# Shaping a nanobody against a thioesterase

Our target was a thioesterase family protein from Bdellovibrionota, possibly a single domain of it. The site in question lay where its N-terminal strand meets neighbouring helices.

The target sequence: MLESKFYPRFKDTDALGHINNASYSTWFEEARRPIFKFFVPDLDPKKWSLIIARIEVDFLAQGHYQKETTVKTWVEKVGNSSFVLVQEAYQENVVVARGKSFLVHFDYSTNKSVKIPDEIRKNLEALIVKGN

The starting nanobody, 123 residues long: QVQLQESGGGLVQAGGSLRLSCAASERTFRRYNMGWFRQAPGREREFLAQIDPDGTIFYYAESVKDRTTISRDNAKNTVYLEMNNLNADDTGIYFCAAGKDLGSLNLSAYAYWGQGTQVTVSS

Modelled complex:
């Protein structure tokens, strides 16, 4: 389980104190960076080796300005060249948004998917949540 | 050079809680990822948790994620591990570790290690 903490800013709200839906997508994106560092430790775009094939986001409850947001990120499954991330945003133990991302390890020079290296696989497997 | 010292080990009853501290000897502690590992007799050292320098990104091993909290106090150069609902499988030596590279949760990512503290869970 990966956890990332975010503090809503005024620009993250709809002016009356409810968090904009776009803010959750931004926090989910930022919360994926620690996973991306398994593949590209310096996050150098010239060394990039991932494609996001699909993103799903559900908005489950209203979030509030000035409440800390915790994004929980885990791995649902790891395939040969692909893996699935699940993310949930919480405020005070209430899930306010849920996301799922489908990623592929990818070689841009050959335009093909490639096997996830064993060392990276071990990092991903350490974050698998089994048996919801 | 970072020197790490774990404390808070000992005998704990099953169902009880573990509270470990790891004090660092150097102010450069604030620049490191801090991790906790454990090693049961006859087993390989296993990853438990990692926390980033700012205390905003946390990794937890799946086997312990529901009952484990890692935290740090950069003013005290100390990292903490709290684990609840202990059982016999939690018996082992608990190690604190420091590393600069977020590109791995594996043992190879950590340059500095404590001596470890024994935790024994009795029934």

Every structure here, and every gain, loss or tie, came from computation rather than measurement. Residues are numbered sequentially along each chain, not by an antibody scheme. All mutations were in the binder, and each mutant was built on the best design so far, which we'll call the template. The starting nanobody had no reliably predicted position on the target.

## 1. Ile57→Thr

With Ile57→Thr, the mutant was predicted to outperform the template as a binder. A defined complex emerged, with Thr57 in CDR2 resting against the target's Pro34. The smaller, more polar threonine may have suited that spot, though we had no earlier pose to compare. This became the template.

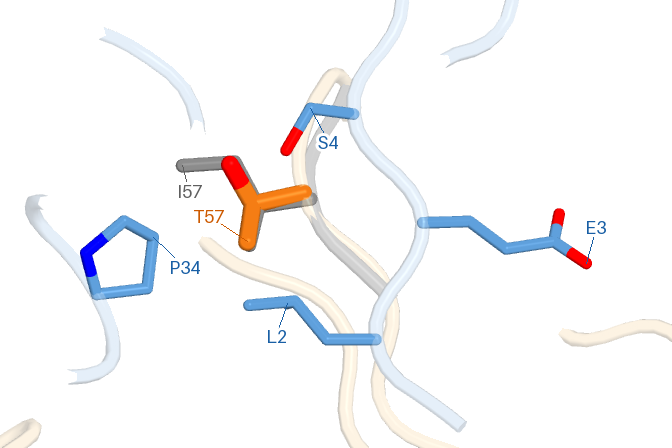
Ile57→Thr near the target's Glu3 and Pro34, with the old side chain gray, the new one orange and target residues blue. Each close-up shows one of several predicted models, with close polar atoms joined by dashes; some don't hold up in repeat predictions, and the text doesn't count them.

## 2. Leu105→Glu

Leu105→Glu was expected to lower affinity sharply. In CDR3, the leucine had nestled against the target's Phe38 and Leu127, while its backbone hydrogen-bonded to target Asn123. With glutamate, the model could no longer place the binder, plausibly because burying a charge against nonpolar side chains is costly.

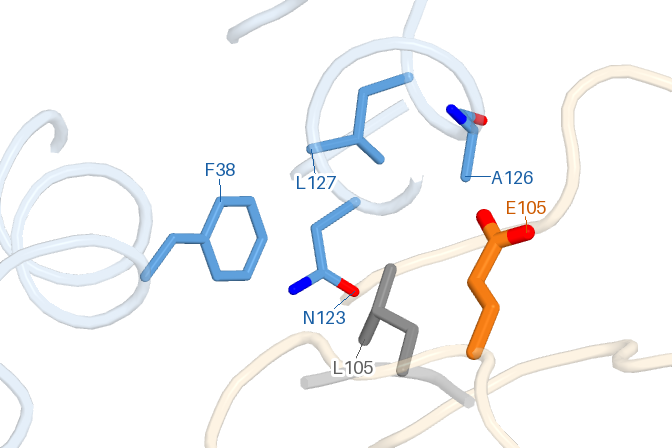
Leu105→Glu, laid onto the template's pose, near target Phe38, Asn123 and Leu127.

## 3. Phe58→His + Asn106→Pro

Next came Phe58→His + Asn106→Pro, which stood far below the template in predicted binding and gave no dependable complex. Phe58 had paired its backbone with the target's Glu3 and leaned on Glu3 and Lys5. Asn106 had only grazed target Glu119, Lys122 and Asn123. Histidine is more polar and proline constrains a loop, so either could have been responsible.

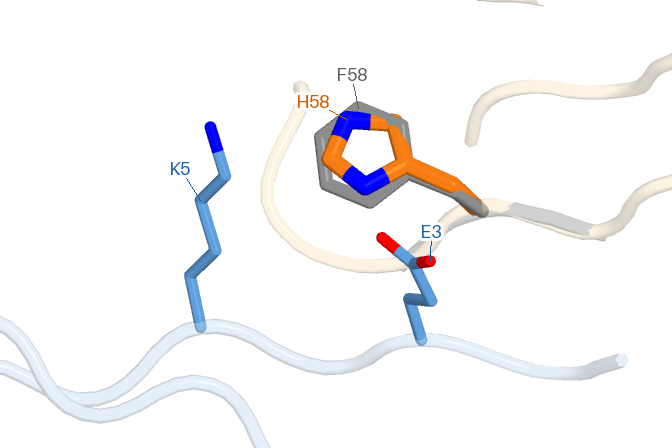
Phe58→His, laid onto the template's pose, beside target Glu3 and Lys5.

## 4. Asp101→Tyr + Leu102→Lys

Carrying Asp101→Tyr + Leu102→Lys, the modelled complex appeared far less stable, and its arrangement became uncertain. Yet Asp101 had merely brushed the target's Pro41, and Leu102 had no persistent contact. The contacts didn't explain this one; perhaps these residues helped shape CDR3.

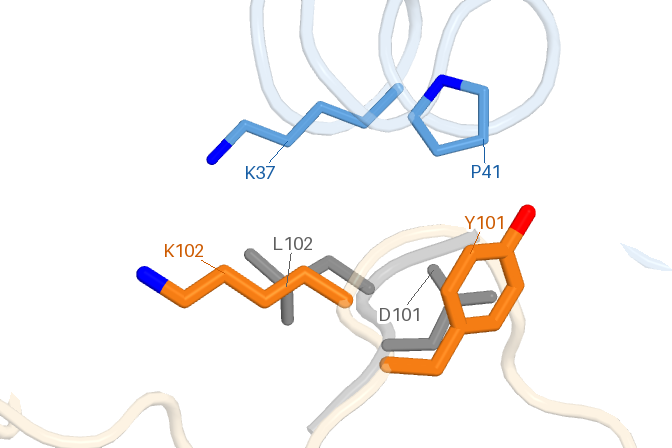
Asp101→Tyr + Leu102→Lys near target Lys37 and Pro41.

## 5. Ser104→Arg + Asn106→Leu

Consider Ser104→Arg + Asn106→Leu, which greatly worsened predicted binding and left no clear pose. Ser104 had hydrogen-bonded to the target's Asn123, with Asn106 lying loosely along the same helix. A long arginine might not fit where serine had, but this pair alone couldn't assign the blame.

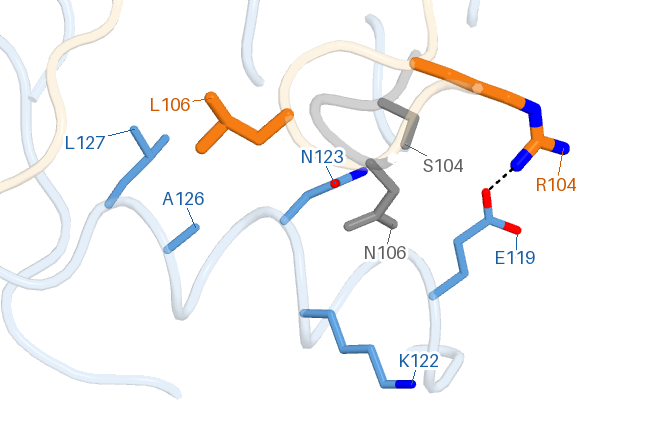
Ser104→Arg + Asn106→Leu near target Glu119, Lys122 and Asn123.

## 6. Thr56→Ala + Asp101→Val

Given Thr56→Ala + Asp101→Val, the template was predicted to remain much the better binder, and the mutant found no settled position. Thr56 had made a backbone-to-backbone hydrogen bond with the target's Lys5. Alanine can make that bond too, but favors strand geometry less. Alternatively, replacing Asp101, at the fringe near target Pro41, may have disturbed CDR3.

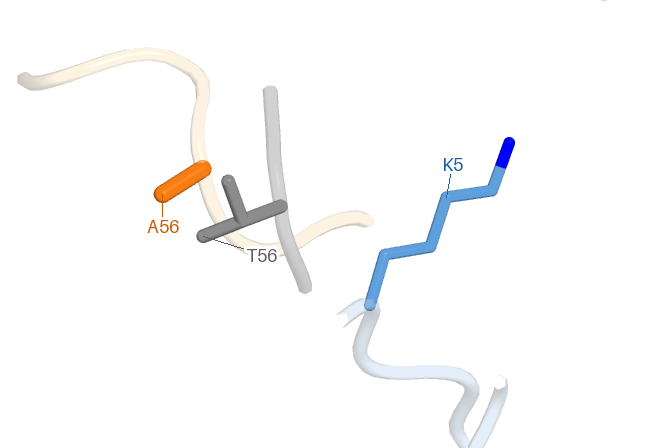
Thr56→Ala beside target Lys5.

## 7. Leu105→Ser

Leu105→Ser was expected to weaken affinity severely, and again the pose dissolved. Serine carried no charge, but it was probably too small and polar to cover the target's Phe38 and Leu127 as leucine had. So charge was unlikely to be the whole story at this position.

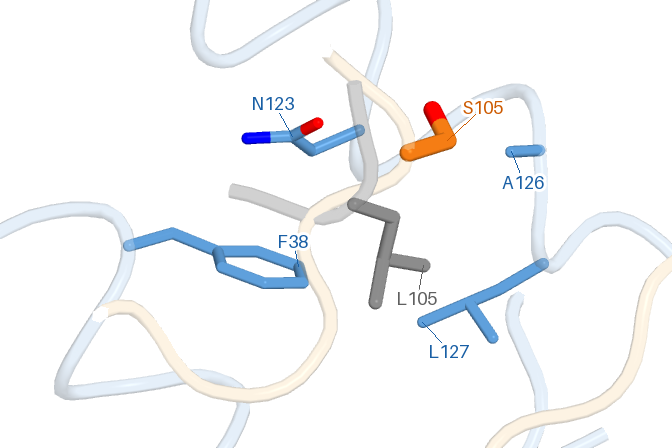
Leu105→Ser near target Phe38, Asn123 and Leu127.

## 8. Phe58→Leu + Leu107→Pro

Phe58→Leu + Leu107→Pro came out ahead of the template in predicted binding. Leu58 kept the backbone bond and packing with the target's Glu3 but gave up Lys5. Position 107, in CDR3, had no lasting contact before or after.

Look, though, at what happened elsewhere. The binder's framework residue Glu62 now packed and hydrogen-bonded with target Met1, and made a backbone bond with target Ala126, while binder Gly103 lost its backbone bond to target Asn123. The binder may have settled slightly differently, through either mutation or both. The pair was carried forward.

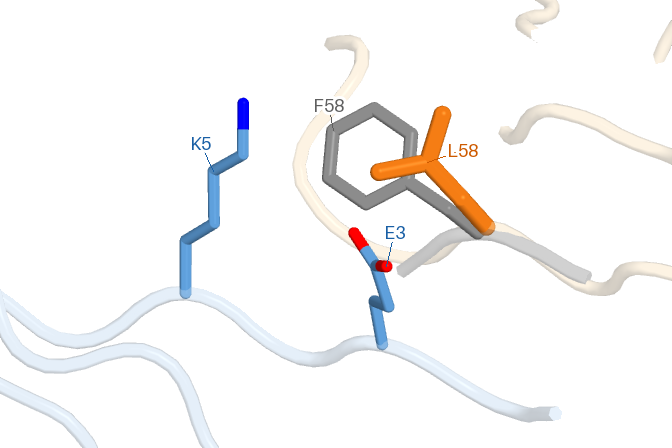
Phe58→Leu beside target Glu3 and Lys5.

## 9. Tyr59→Arg

Carrying Tyr59→Arg, the complex appeared much less stable in the prediction, with no trustworthy pose. This CDR2 tyrosine had lain against the target's Leu2, Pro34, Phe38 and Leu127, a nonpolar patch where strand and helices meet. A flexible, charged arginine was presumably a poor substitute for a broad aromatic ring.

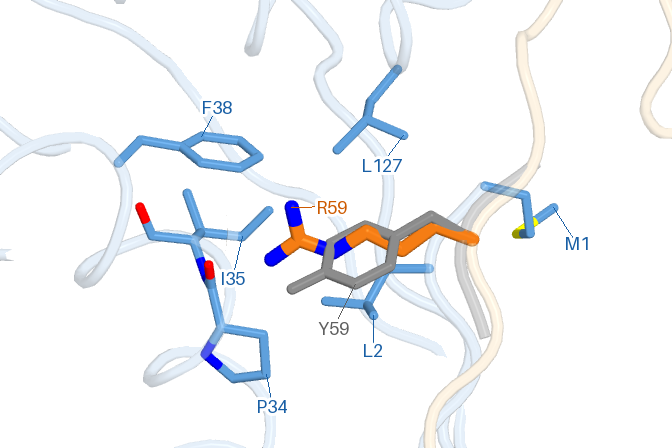
Tyr59→Arg, laid onto the template's pose, among target Leu2, Pro34, Phe38 and Leu127.

## 10. Thr56→Arg + Ser104→Leu

Now take Thr56→Arg + Ser104→Leu, which badly worsened computed binding and left the binder's placement unresolved. Arginine would have brought a positive charge near the target's Lys5, Thr56's backbone partner. Leucine lacked the hydroxyl with which Ser104 could bond to target Asn123. Both explanations were reasonable, and we couldn't separate them.

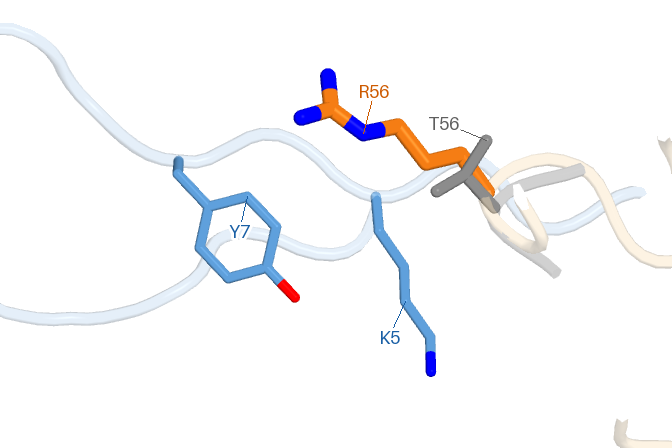
Thr56→Arg near target Lys5 and Tyr7.

## 11. Leu105→His

With Leu105→His in place, the template was predicted to be the better binder by far. The mutant had no convincing pose. Histidine offered bulk, but its flat, polar ring likely matched the target's Phe38 and Leu127 poorly.

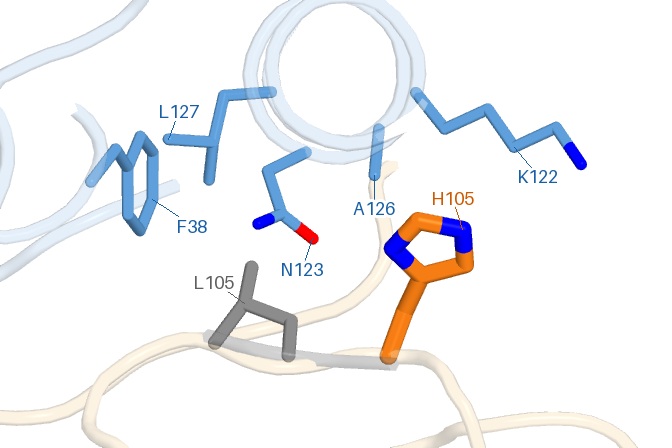
Leu105→His near target Phe38, Asn123 and Leu127.

## 12. Leu105→Phe

Leu105→Phe was expected to cut affinity drastically, and it too left the complex undefined. This was instructive, because phenylalanine is thoroughly hydrophobic. The space by the target's Phe38 and Leu127 seemed to select for shape as well, and a rigid ring may have been too large.

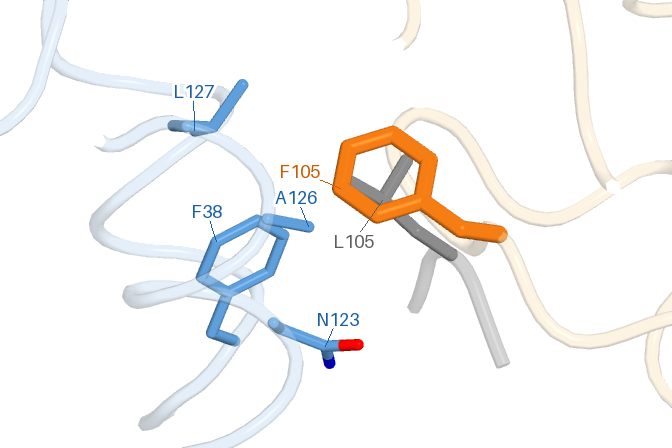
Leu105→Phe near target Phe38, Asn123 and Leu127.

## 13. Tyr59→Glu

Tyr59→Glu fell well short of the template in predicted binding, with no reliable placement. Both signs of charge had now cost us the pose here. The simplest inference was that the target's Leu2, Pro34, Phe38 and Leu127 needed a large, mostly nonpolar partner.

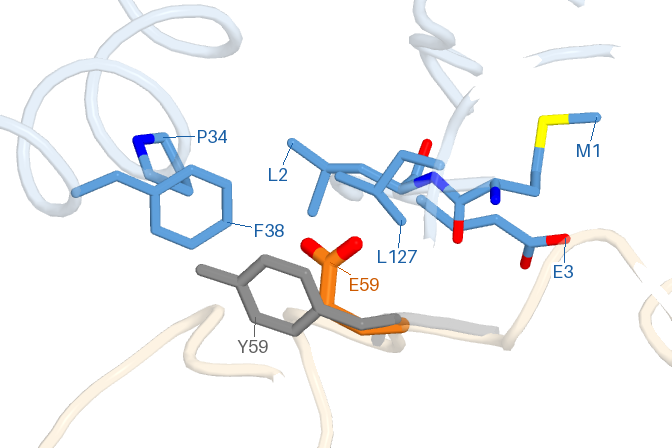
Tyr59→Glu, laid onto the template's pose, among target Leu2, Pro34, Phe38 and Leu127.

## 14. Gly103→Asn

Carrying Gly103→Asn, the modelled complex appeared about as stable as the template's. In CDR3, glycine had only skimmed the target's Lys37, Phe38 and Asn123, whereas asparagine rested on target Pro41. There was apparently room for a side chain at this edge, but little to gain. The template kept its glycine.

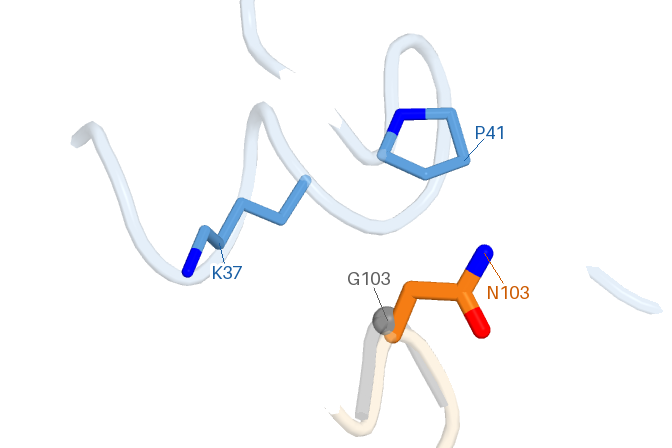
Gly103→Asn near target Lys37 and Pro41.

## 15. Asn106→Leu

Consider Asn106→Leu on its own, which improved predicted binding. In the current template, Asn106 had hydrogen-bonded to the target's Glu119 and Asn123 and packed against Lys122. Leucine gave up those bonds and lay against Glu119 and Lys122.

Why would that help? Exposed hydrogen bonds compete with water and often earn little, while glutamate and lysine have carbon stems that a leucine can cover. The result also pointed to Arg104 as the likelier problem in mutant 5, although the template had changed since. Leu106 was carried forward.

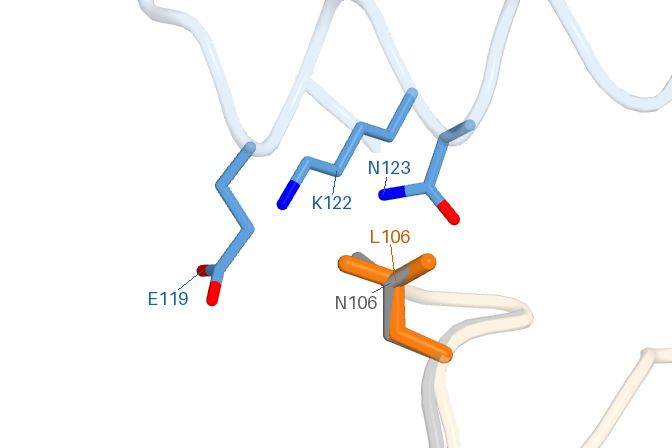
Asn106→Leu near target Glu119, Lys122 and Asn123.

## 16. Leu105→Val

With Leu105→Val, the template was predicted to stay the better binder, though the mutant did hold a pose. Valine kept the contact with the target's Phe38 and the backbone bond to Asn123, and both it and binder Leu106 now packed on Asn123. But it lost target Leu127. It seemed to offer suitable chemistry with too short a reach.

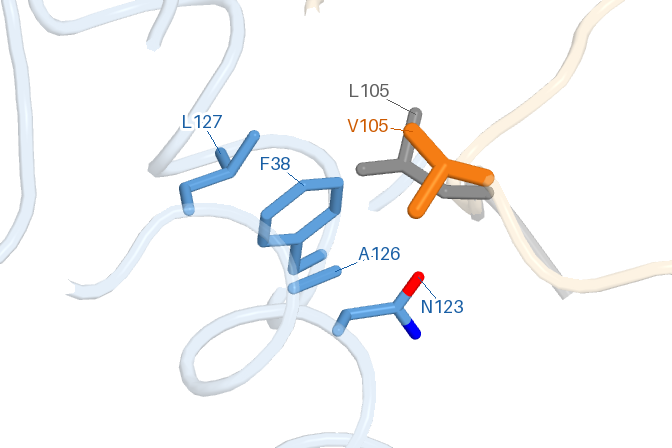
Leu105→Val near target Phe38, Asn123 and Leu127.

## 17. Leu106→Ile

Leu106→Ile was expected to lower affinity substantially. Isoleucine still touched the target's Glu119 but no longer Lys122. Branching closer to the backbone may have misdirected the side chain or strained the loop, though the lost contact hardly explained so large a drop.

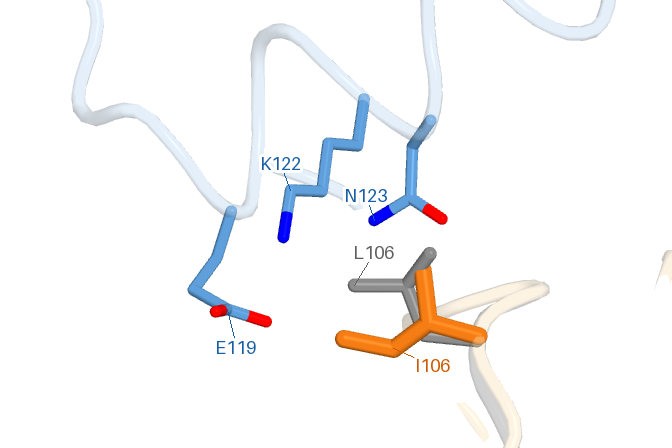
Leu106→Ile near target Glu119, Lys122 and Asn123.

## What this target wants

The best design was mutant 15, carrying Ile57→Thr + Phe58→Leu + Asn106→Leu + Leu107→Pro. It was predicted to bind far better than the start, with moderate confidence in the modelled interface.

Its sequence: QVQLQESGGGLVQAGGSLRLSCAASERTFRRYNMGWFRQAPGREREFLAQIDPDGTTLYYAESVKDRTTISRDNAKNTVYLEMNNLNADDTGIYFCAAGKDLGSLLPSAYAYWGQGTQVTVSS

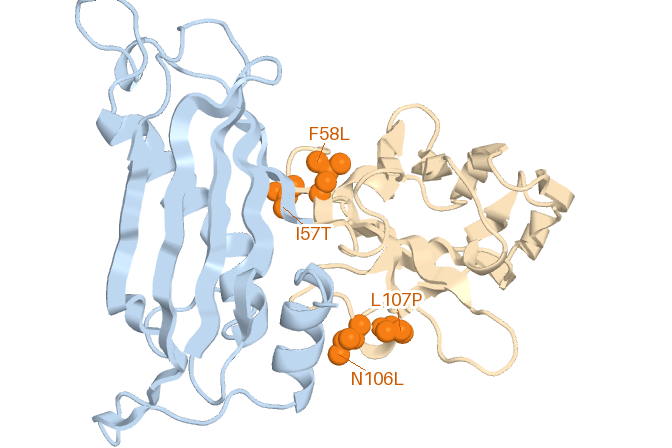
The final complex, with the target pale blue, the binder pale orange and side chains that differ from the start as orange spheres.

The predictions favored a binder that paired with the target's N-terminal strand and covered the nonpolar patch beside it. Binder Thr56, Leu58 and Tyr60 made backbone bonds with target Lys5, Glu3 and Met1, respectively. Threonine was preferred to isoleucine at 57, against target Pro34. The framework contributed too, with Glu62 and Lys65 on target Met1, and Glu62 also reaching target Ala126 through Val129.

On the patch, the predictions favored tyrosine at 59, covering target Leu2, Pro34, Phe38 and Leu127 and hydrogen-bonding to Pro34's backbone. At 105 they favored leucine, spanning target Phe38 and Leu127. Alongside, they supported keeping the small Ser104 for its bond to target Asn123, and leucine at 106 against target Glu119 and Lys122.

They argued against charge at 59, against polar, aromatic or shorter side chains at 105, and against isoleucine at 106. Changes at 56, 101, 102 and 104 called for caution, although they were only tried in pairs. Above all, the predictions favored nonpolar side chains of matching shape, since hydrophobicity alone was not enough.